# Side-chain swaps in a nanobody against PerR

The target was PerR, a bacterial peroxide stress regulator of the FUR family.

Target sequence: MDDILNKYREKGFRLTPQRVSILEFLKDNTDHPTAEDIFSGIKKTHPTISLATVYNTVQALSDIGELTELTINSERKHYDPDTSVHHHIVCTTCKKIADVFVDYSESLHLPEEILSGFQVTGNHVDFSGICTGCVE

Starting nanobody, numbered sequentially rather than by an antibody scheme: QVQLQESGGGLVQPGGSLRLSCAASGTTLKFYSLGWYRQAPGKERELVASINFIGATKYAESVEGRFTISRDNVKNTLYLQMNSLKPEDTAMYYCRDFYTRSWGQGTQVTVSS

Predicted complex (target, then binder):
Amino acid sequence: MDDILNKYREKGFRLTPQRVSILEFLKDNTDHPTAEDIFSGIKKTHPTISLATVYNTVQALSDIGELTELTINSERKHYDPDTSVHHHIVCTTCKKIADVFVDYSESLHLPEEILSGFQVTGNHVDFSGICTGCVE
Amino acid sequence: QVQLQESGGGLVQPGGSLRLSCAASGTTLKFYSLGWYRQAPGKERELVASINFIGATKYAESVEGRFTISRDNVKNTLYLQMNSLKPEDTAMYYCRDFYTRSWGQGTQVTVSS
């Protein structure tokens, strides 16, 4: 944790106790929380935290490349602290998101008329489905 | 109010096995990502295994192939099956709900002859 906190200071990210708590909430988190999820999880230990502080913090983290904004759920932004290249699936019922760690680059083919006009630099695949908890 | 209670630790010889349990109250575990952490004396806590809401698992390199995380949604309990234990696995083990961020008391695992 101390090495991570020093990294953020070097990028000009001001560390407050509330911001450190948000970083700790996000560390190792694979649930792709919304700002509201983060707020609810932090409020128990920081009852004076505002939703605005959470929004400003996740925006600042996104701006410095330490957090990825996910728009796979059209209703709300979700956040992914794993900034590596990978893909996602969203449950259309409960809006929970799971990581998909598959390299689709050899499975995805663009038409030649498109390729003649672009240098392709990557891909990003969003899937939709219904999770087993919601099928019941 | 969410409470997580670890159990199942103890003293075991190298090569032995233990199964840790984490009973939950005040929450339904199947809706959240969960993890097992450990902390050896003088070291920071480290994540050793995690399981997400659809049952997908991840493991630290040091325990992969030896440890198995699982969840019993009927009993609302998280497990860590630890096989082929090594002295390096000696630590206090904690379960964690990634929303609550609270740490419980943990359960001690000691691997020595």

All structures and binding effects here were inferred by computation, not observed in experiments.

## 1. S33K and Y99S

With S33K in CDR1 and Y99S in CDR3, the mutant was far less likely to bind, by the model, than the starting nanobody, which served as the reference. Binder S33 had hydrogen-bonded to target T30 and D31, and binder Y99 had rested against target F25. The mutant could not be placed reliably, so its contacts were unknown. Lysine may have been too long for serine's place, but either swap could have been responsible.

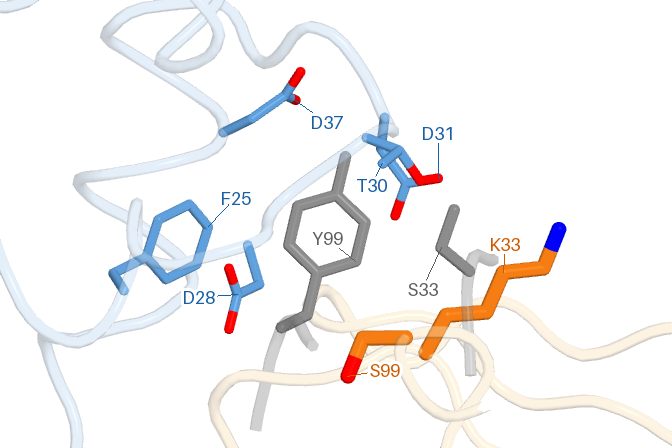
S33K and Y99S near target F25, T30 and D31, with old side chains in gray, new ones in orange and target residues in blue. Only one of the repeated predictions is pictured each time, with dashes for its possible hydrogen bonds; the discussion ignores those that don't recur across predictions.

## 2. F53N and Y99F

Pairing F53N in CDR2 with Y99F made binding much less likely in the model, and no dependable pose emerged. Binder F53 had lain against target K96, I97, A98 and C131. A small polar amide would probably cover that largely nonpolar patch poorly, although the hydroxyl lost from binder position 99 may also have mattered.

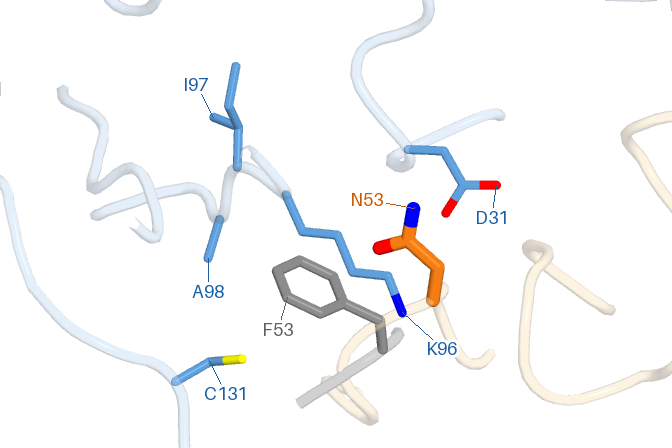
F53N beside target K96, I97, A98 and C131.

## 3. S33Y and I54S

The model rated the mutant carrying S33Y and the CDR2 swap I54S far less likely to bind, and could not settle on its position. Tyrosine has a hydroxyl, but presumably held it too far out to reproduce serine's bonds to target T30 and D31. I54S also removed a nonpolar side chain that had touched target A98.

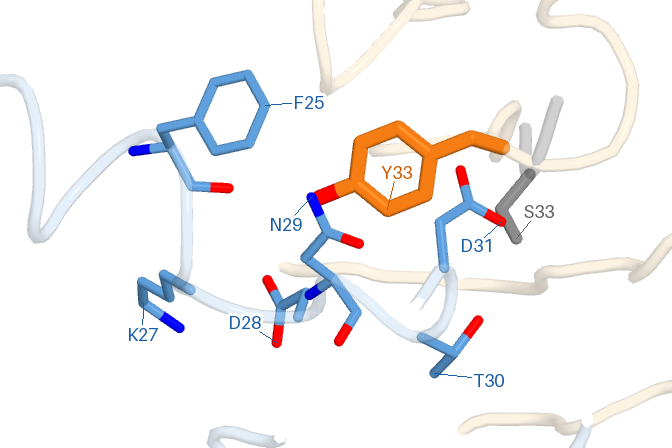
S33Y, laid onto the earlier design's pose, near target T30 and D31.

## 4. F98Y and R101G

The CDR3 swaps F98Y and R101G made the nanobody more likely to bind, by the model, and this mutant became the reference. Binder Y98 kept the ring's contact with target D28 and N29 and added a backbone hydrogen bond to N29. Binder R101 had leaned on target S21, E24 and F25, with a salt bridge to E24, whereas glycine only grazed F25.

Elsewhere, binder I54 lost its contact with target A98, while binder R96 gained hydrogen bonds to the backbone of target E24, F25 and K27. Removing one arginine may have let the other settle against the target, though neither swap was tested alone.

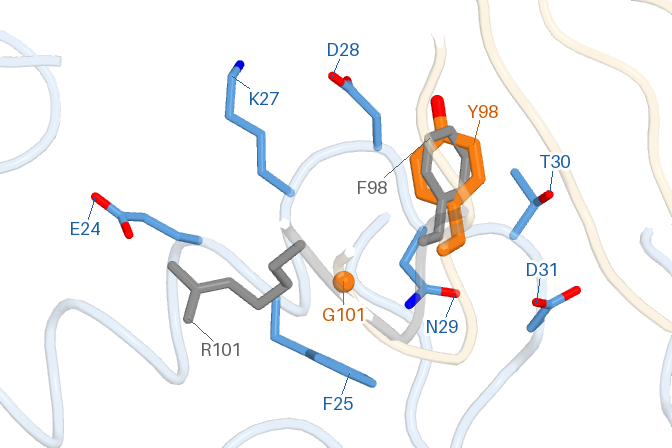
F98Y and R101G with target E24, F25, D28 and N29.

## 5. F53Y and Y99F

F53Y with Y99F left the nanobody less likely to bind than the new reference, according to the model. Binder Y53 still met target K96, I97 and A98 but no longer C131, suggesting that a hydroxyl fitted this patch imperfectly. At binder position 99, either ring made only slight contact with target F25, D31 and D37.

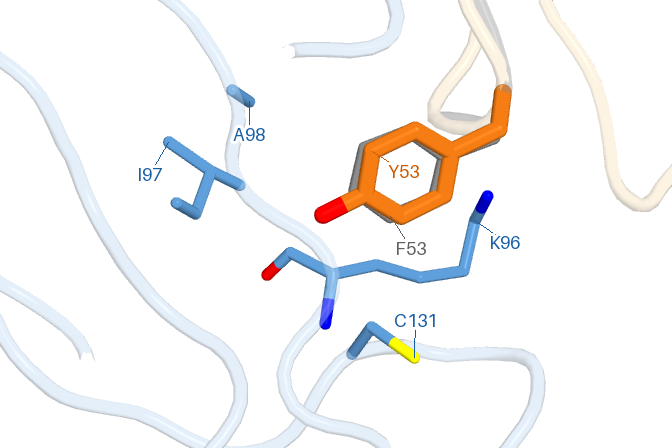
F53Y beside target K96, I97, A98 and C131.

## 6. L34Q and T100S

L34Q in CDR1 and T100S in CDR3 gave a mutant that the model found far more likely to bind. It became the reference, carrying F98Y and R101G along. Neither leucine nor glutamine at binder position 34 touched the target consistently, and binder S100 skimmed target F25, G41 and K44 just as threonine had. The contacts did not explain the gain or show which swap produced it.

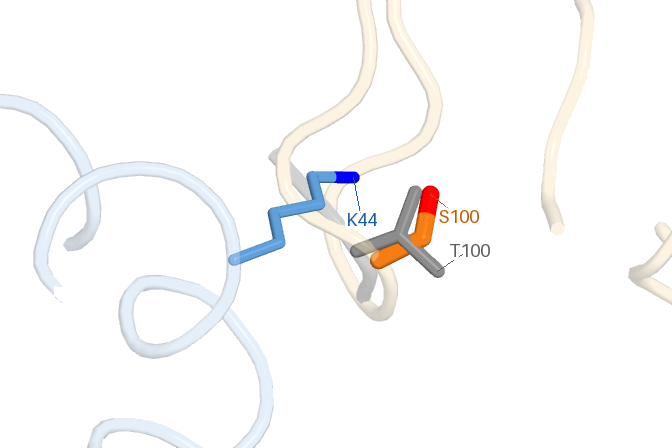
T100S near target K44.

## 7. Y98E and Y99S

Binding became much less likely, by the model, with Y98E and Y99S. Binder E98 touched target N29 and made a backbone hydrogen bond to it, but the contact with target D28 vanished, as did binder Y37's hydrogen bond to D28. Binder S99 lost tyrosine's light contacts with target D37 and G41.

New interactions, including a salt bridge from binder K58 to target D82, did not compensate. Losing the rings and placing an acid near target D28 were both plausible costs.

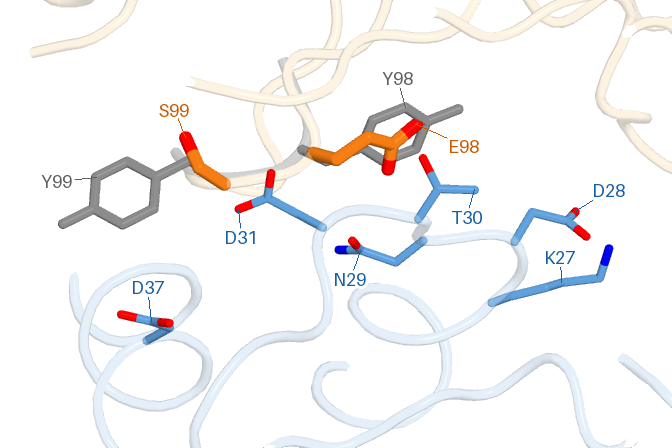
Y98E and Y99S with target D28, N29, D31 and D37.

## 8. S33M and N52S

The mutant combining S33M with N52S in CDR2 was far less likely to bind in the model, which gave it no reliable placement. Methionine lacked the hydroxyl that binder S33 had offered to target T30 and D31, while binder N52 had only brushed target T30 and A98. As with lysine and tyrosine, the result suggested that position 33 needed a small polar residue.

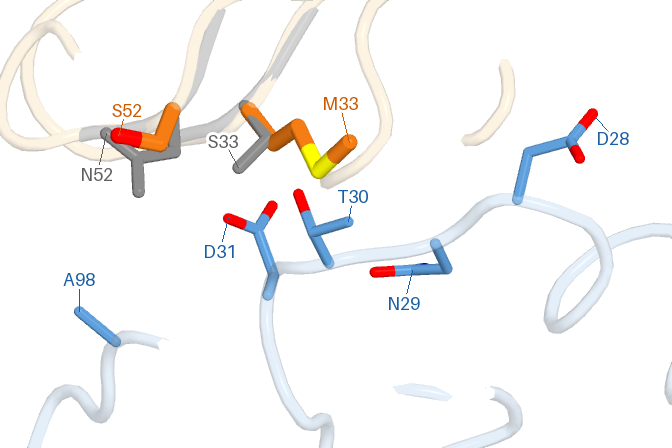
S33M and N52S, laid onto the earlier design's pose, near target T30, D31 and A98.

## 9. F31L and Y98V

By the model, F31L in CDR1 together with Y98V made binding far less likely. Binder L31 preserved the hydrogen bond to target K96, a backbone interaction that needed no particular side chain. Binder V98 reached target N29 but not D28. Valine carries no charge, so the loss it shared with glutamate pointed toward the value of a broad ring here.

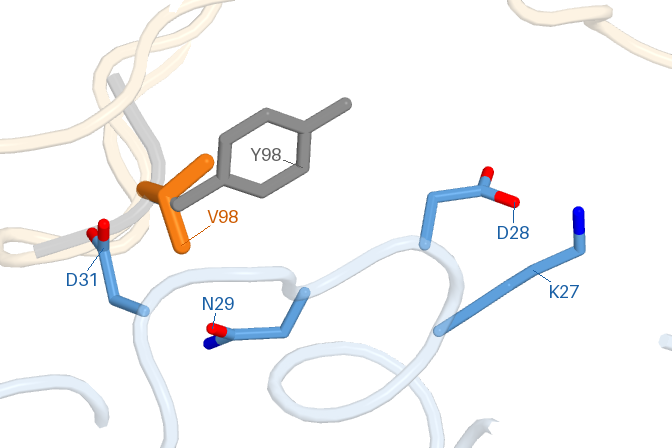
Y98V beside target D28 and N29.

## 10. R96W and S102M

Swapping in R96W and S102M, both in CDR3, left the mutant much less likely to bind, by the model. Binder R96 had hydrogen-bonded to the backbone of target E24, F25 and K27, but tryptophan merely grazed E24. Arginine's tip can donate to several carbonyls at once, which an indole cannot. Binder S102 had hydrogen-bonded to target K44, whereas methionine made no lasting contact.

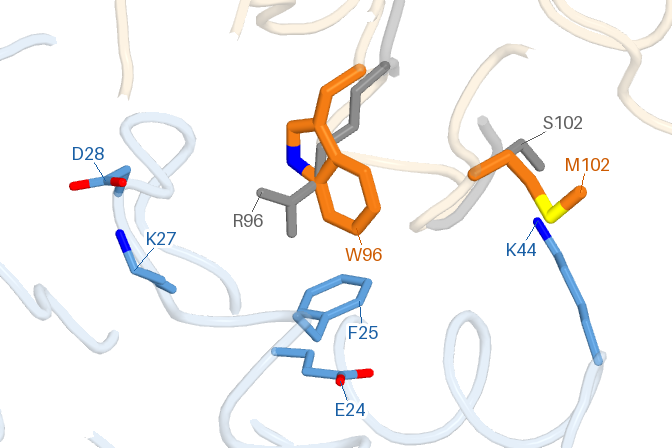
R96W and S102M with target E24, F25, K27 and K44.

## 11. Y32E and K58Y

Y32E in CDR1 and K58Y in CDR2 lowered the modelled likelihood of binding. Binder Y32 had lightly touched target D31 and K96. Glutamate formed a salt bridge with that lysine but also sat near the aspartate, so repulsion may have offset the attraction. At binder position 58, tyrosine lost a faint contact with target F101.

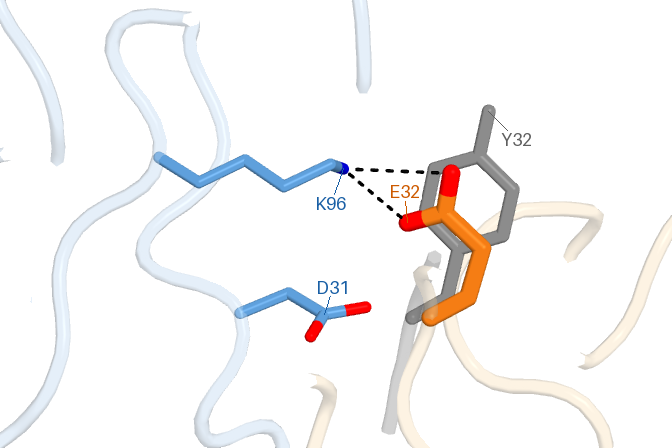
Y32E with target D31 and K96.

## 12. Y32V and S100P

The model judged the mutant with Y32V and S100P less likely to bind. Binder V32 still brushed target D31 but lost target K96. Binder P100 sat more firmly against target G41 and K44 than serine had, and binder Y99 settled onto target F25 and S40. The added packing did not explain the decline, though proline might have constrained the loop unfavorably.

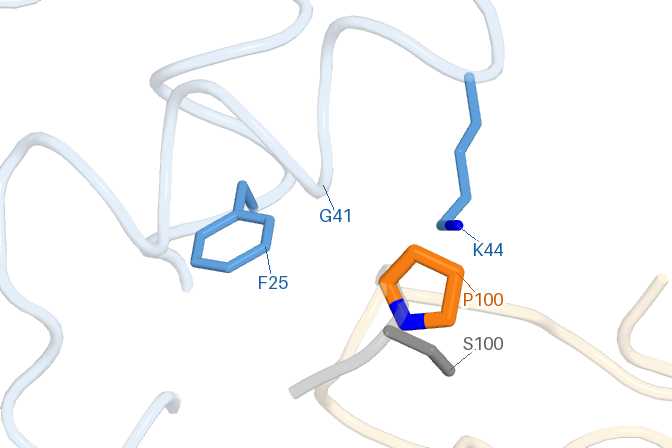
S100P near target F25, G41 and K44.

## 13. R96S and S100V

With R96S and S100V, the nanobody was far less likely to bind, according to the model. Binder S96 made no stable contact, presumably being too short to reach the target backbone that arginine had held. Binder V100 retained a slight touch on target K44 but none on target F25 or G41.

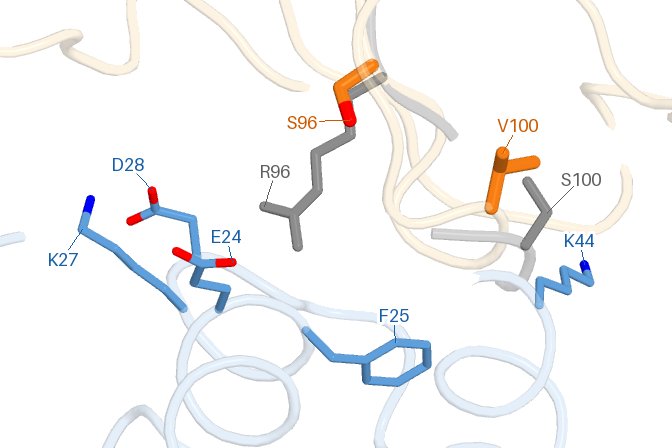
R96S and S100V with target E24, F25, K27 and K44.

## 14. R96I and S100D

R96I and S100D produced a mutant less likely to bind, by the model. Isoleucine also forfeited arginine's bonds to the target backbone. However, binder D100 pressed against target G41 and formed a salt bridge with target K44, and binder Y98 gained a hydrogen bond to the backbone of target K27. These additions may explain why the drop was smaller than with the other R96 swaps.

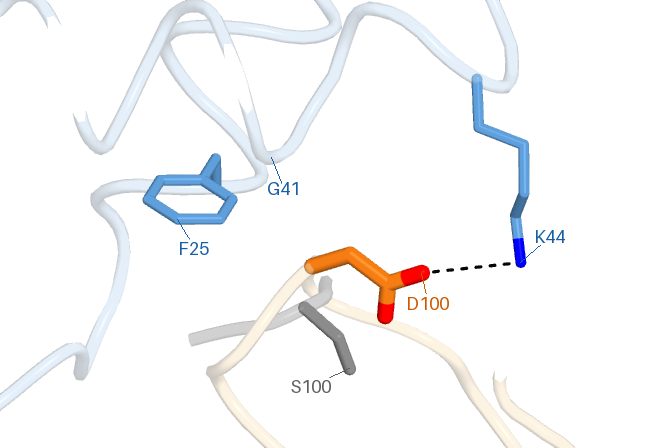
S100D near target F25, G41 and K44.

## 15. Y99F and S100Y

Binding was less likely in the model after Y99F and S100Y. Binder F99 lay against target D37, giving up tyrosine's light contacts with target F25, D31 and G41. Binder Y100, despite its bulk, only skimmed the same target residues as serine. A ring without a hydroxyl may have been a poor neighbor for the aspartate, but the contacts gave no clear cause.

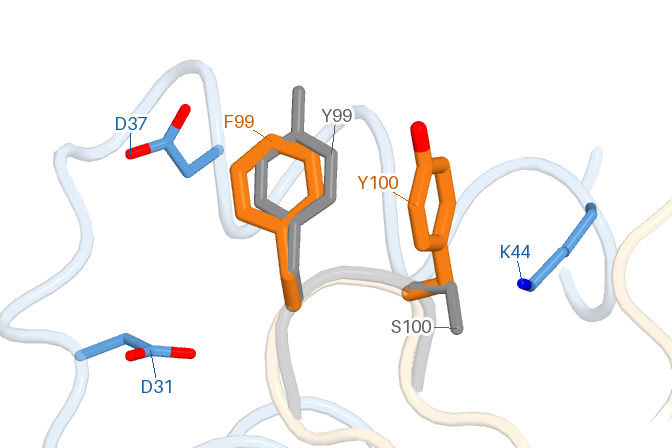
Y99F and S100Y with target D31, D37 and K44.

## 16. F53I and Y98S

F53I and Y98S made the mutant far less likely to bind, by the model, and left its pose uncertain. The swaps removed both the ring that had covered target K96, I97, A98 and C131 and the ring that had spanned target D28 and N29. Branched isoleucine and small serine probably could not replace those flat surfaces.

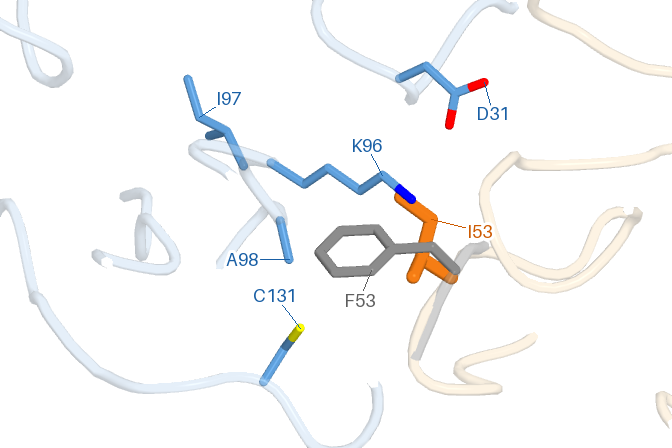
F53I, laid onto the earlier design's pose, near target K96, I97, A98 and C131.

## What PerR wants from a binder

The best design was mutant 6, which carried L34Q, F98Y, T100S and R101G. By the model, it was far more likely to bind than the starting nanobody, and its interface was predicted with confidence.

Final sequence: QVQLQESGGGLVQPGGSLRLSCAASGTTLKFYSQGWYRQAPGKERELVASINFIGATKYAESVEGRFTISRDNVKNTLYLQMNSLKPEDTAMYYCRDYYSGSWGQGTQVTVSS

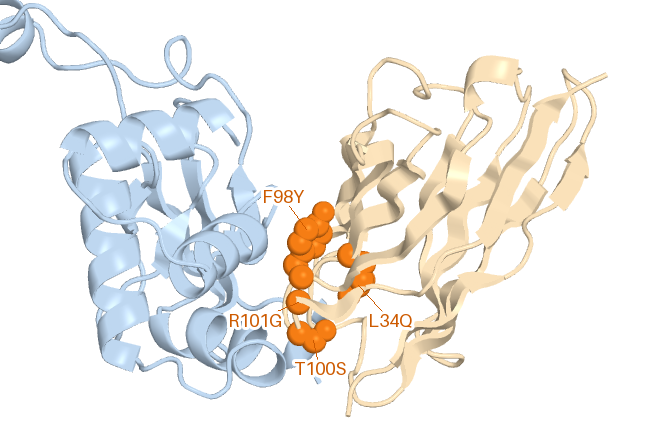
The whole final complex, with the target in pale blue, the binder in pale orange and side chains that differ from the start as orange spheres.

The predictions favored a binder that gripped the target loop from D28 to D31. Small, polar binder S33 bonded to target T30 and D31, aromatic binder Y98 covered target D28 and N29, and the binder's framework residues Y37 and L47 also met D28. On the target's strand, they favored an unsubstituted ring, binder F53, against target K96, I97, A98 and nearby C131, along with a backbone bond from binder F31 to target K96.

In CDR3 they favored the long hydrogen-bond donor R96 facing the backbone of target E24, F25 and K27, and kept the hydroxyl of binder S102 facing target K44. Binder G101 was favored together with Y98, and Q34 together with S100. Because every mutant paired two swaps, these preferences for single positions remained inferences.

The predictions argued against bulk at binder position 33, against replacing binder F53, R96 or Y99, and against removing the ring at binder position 98. They also disfavored mutants that put an acid beside target D28 or D31, and no added salt bridge was enough to lift such a mutant above the reference.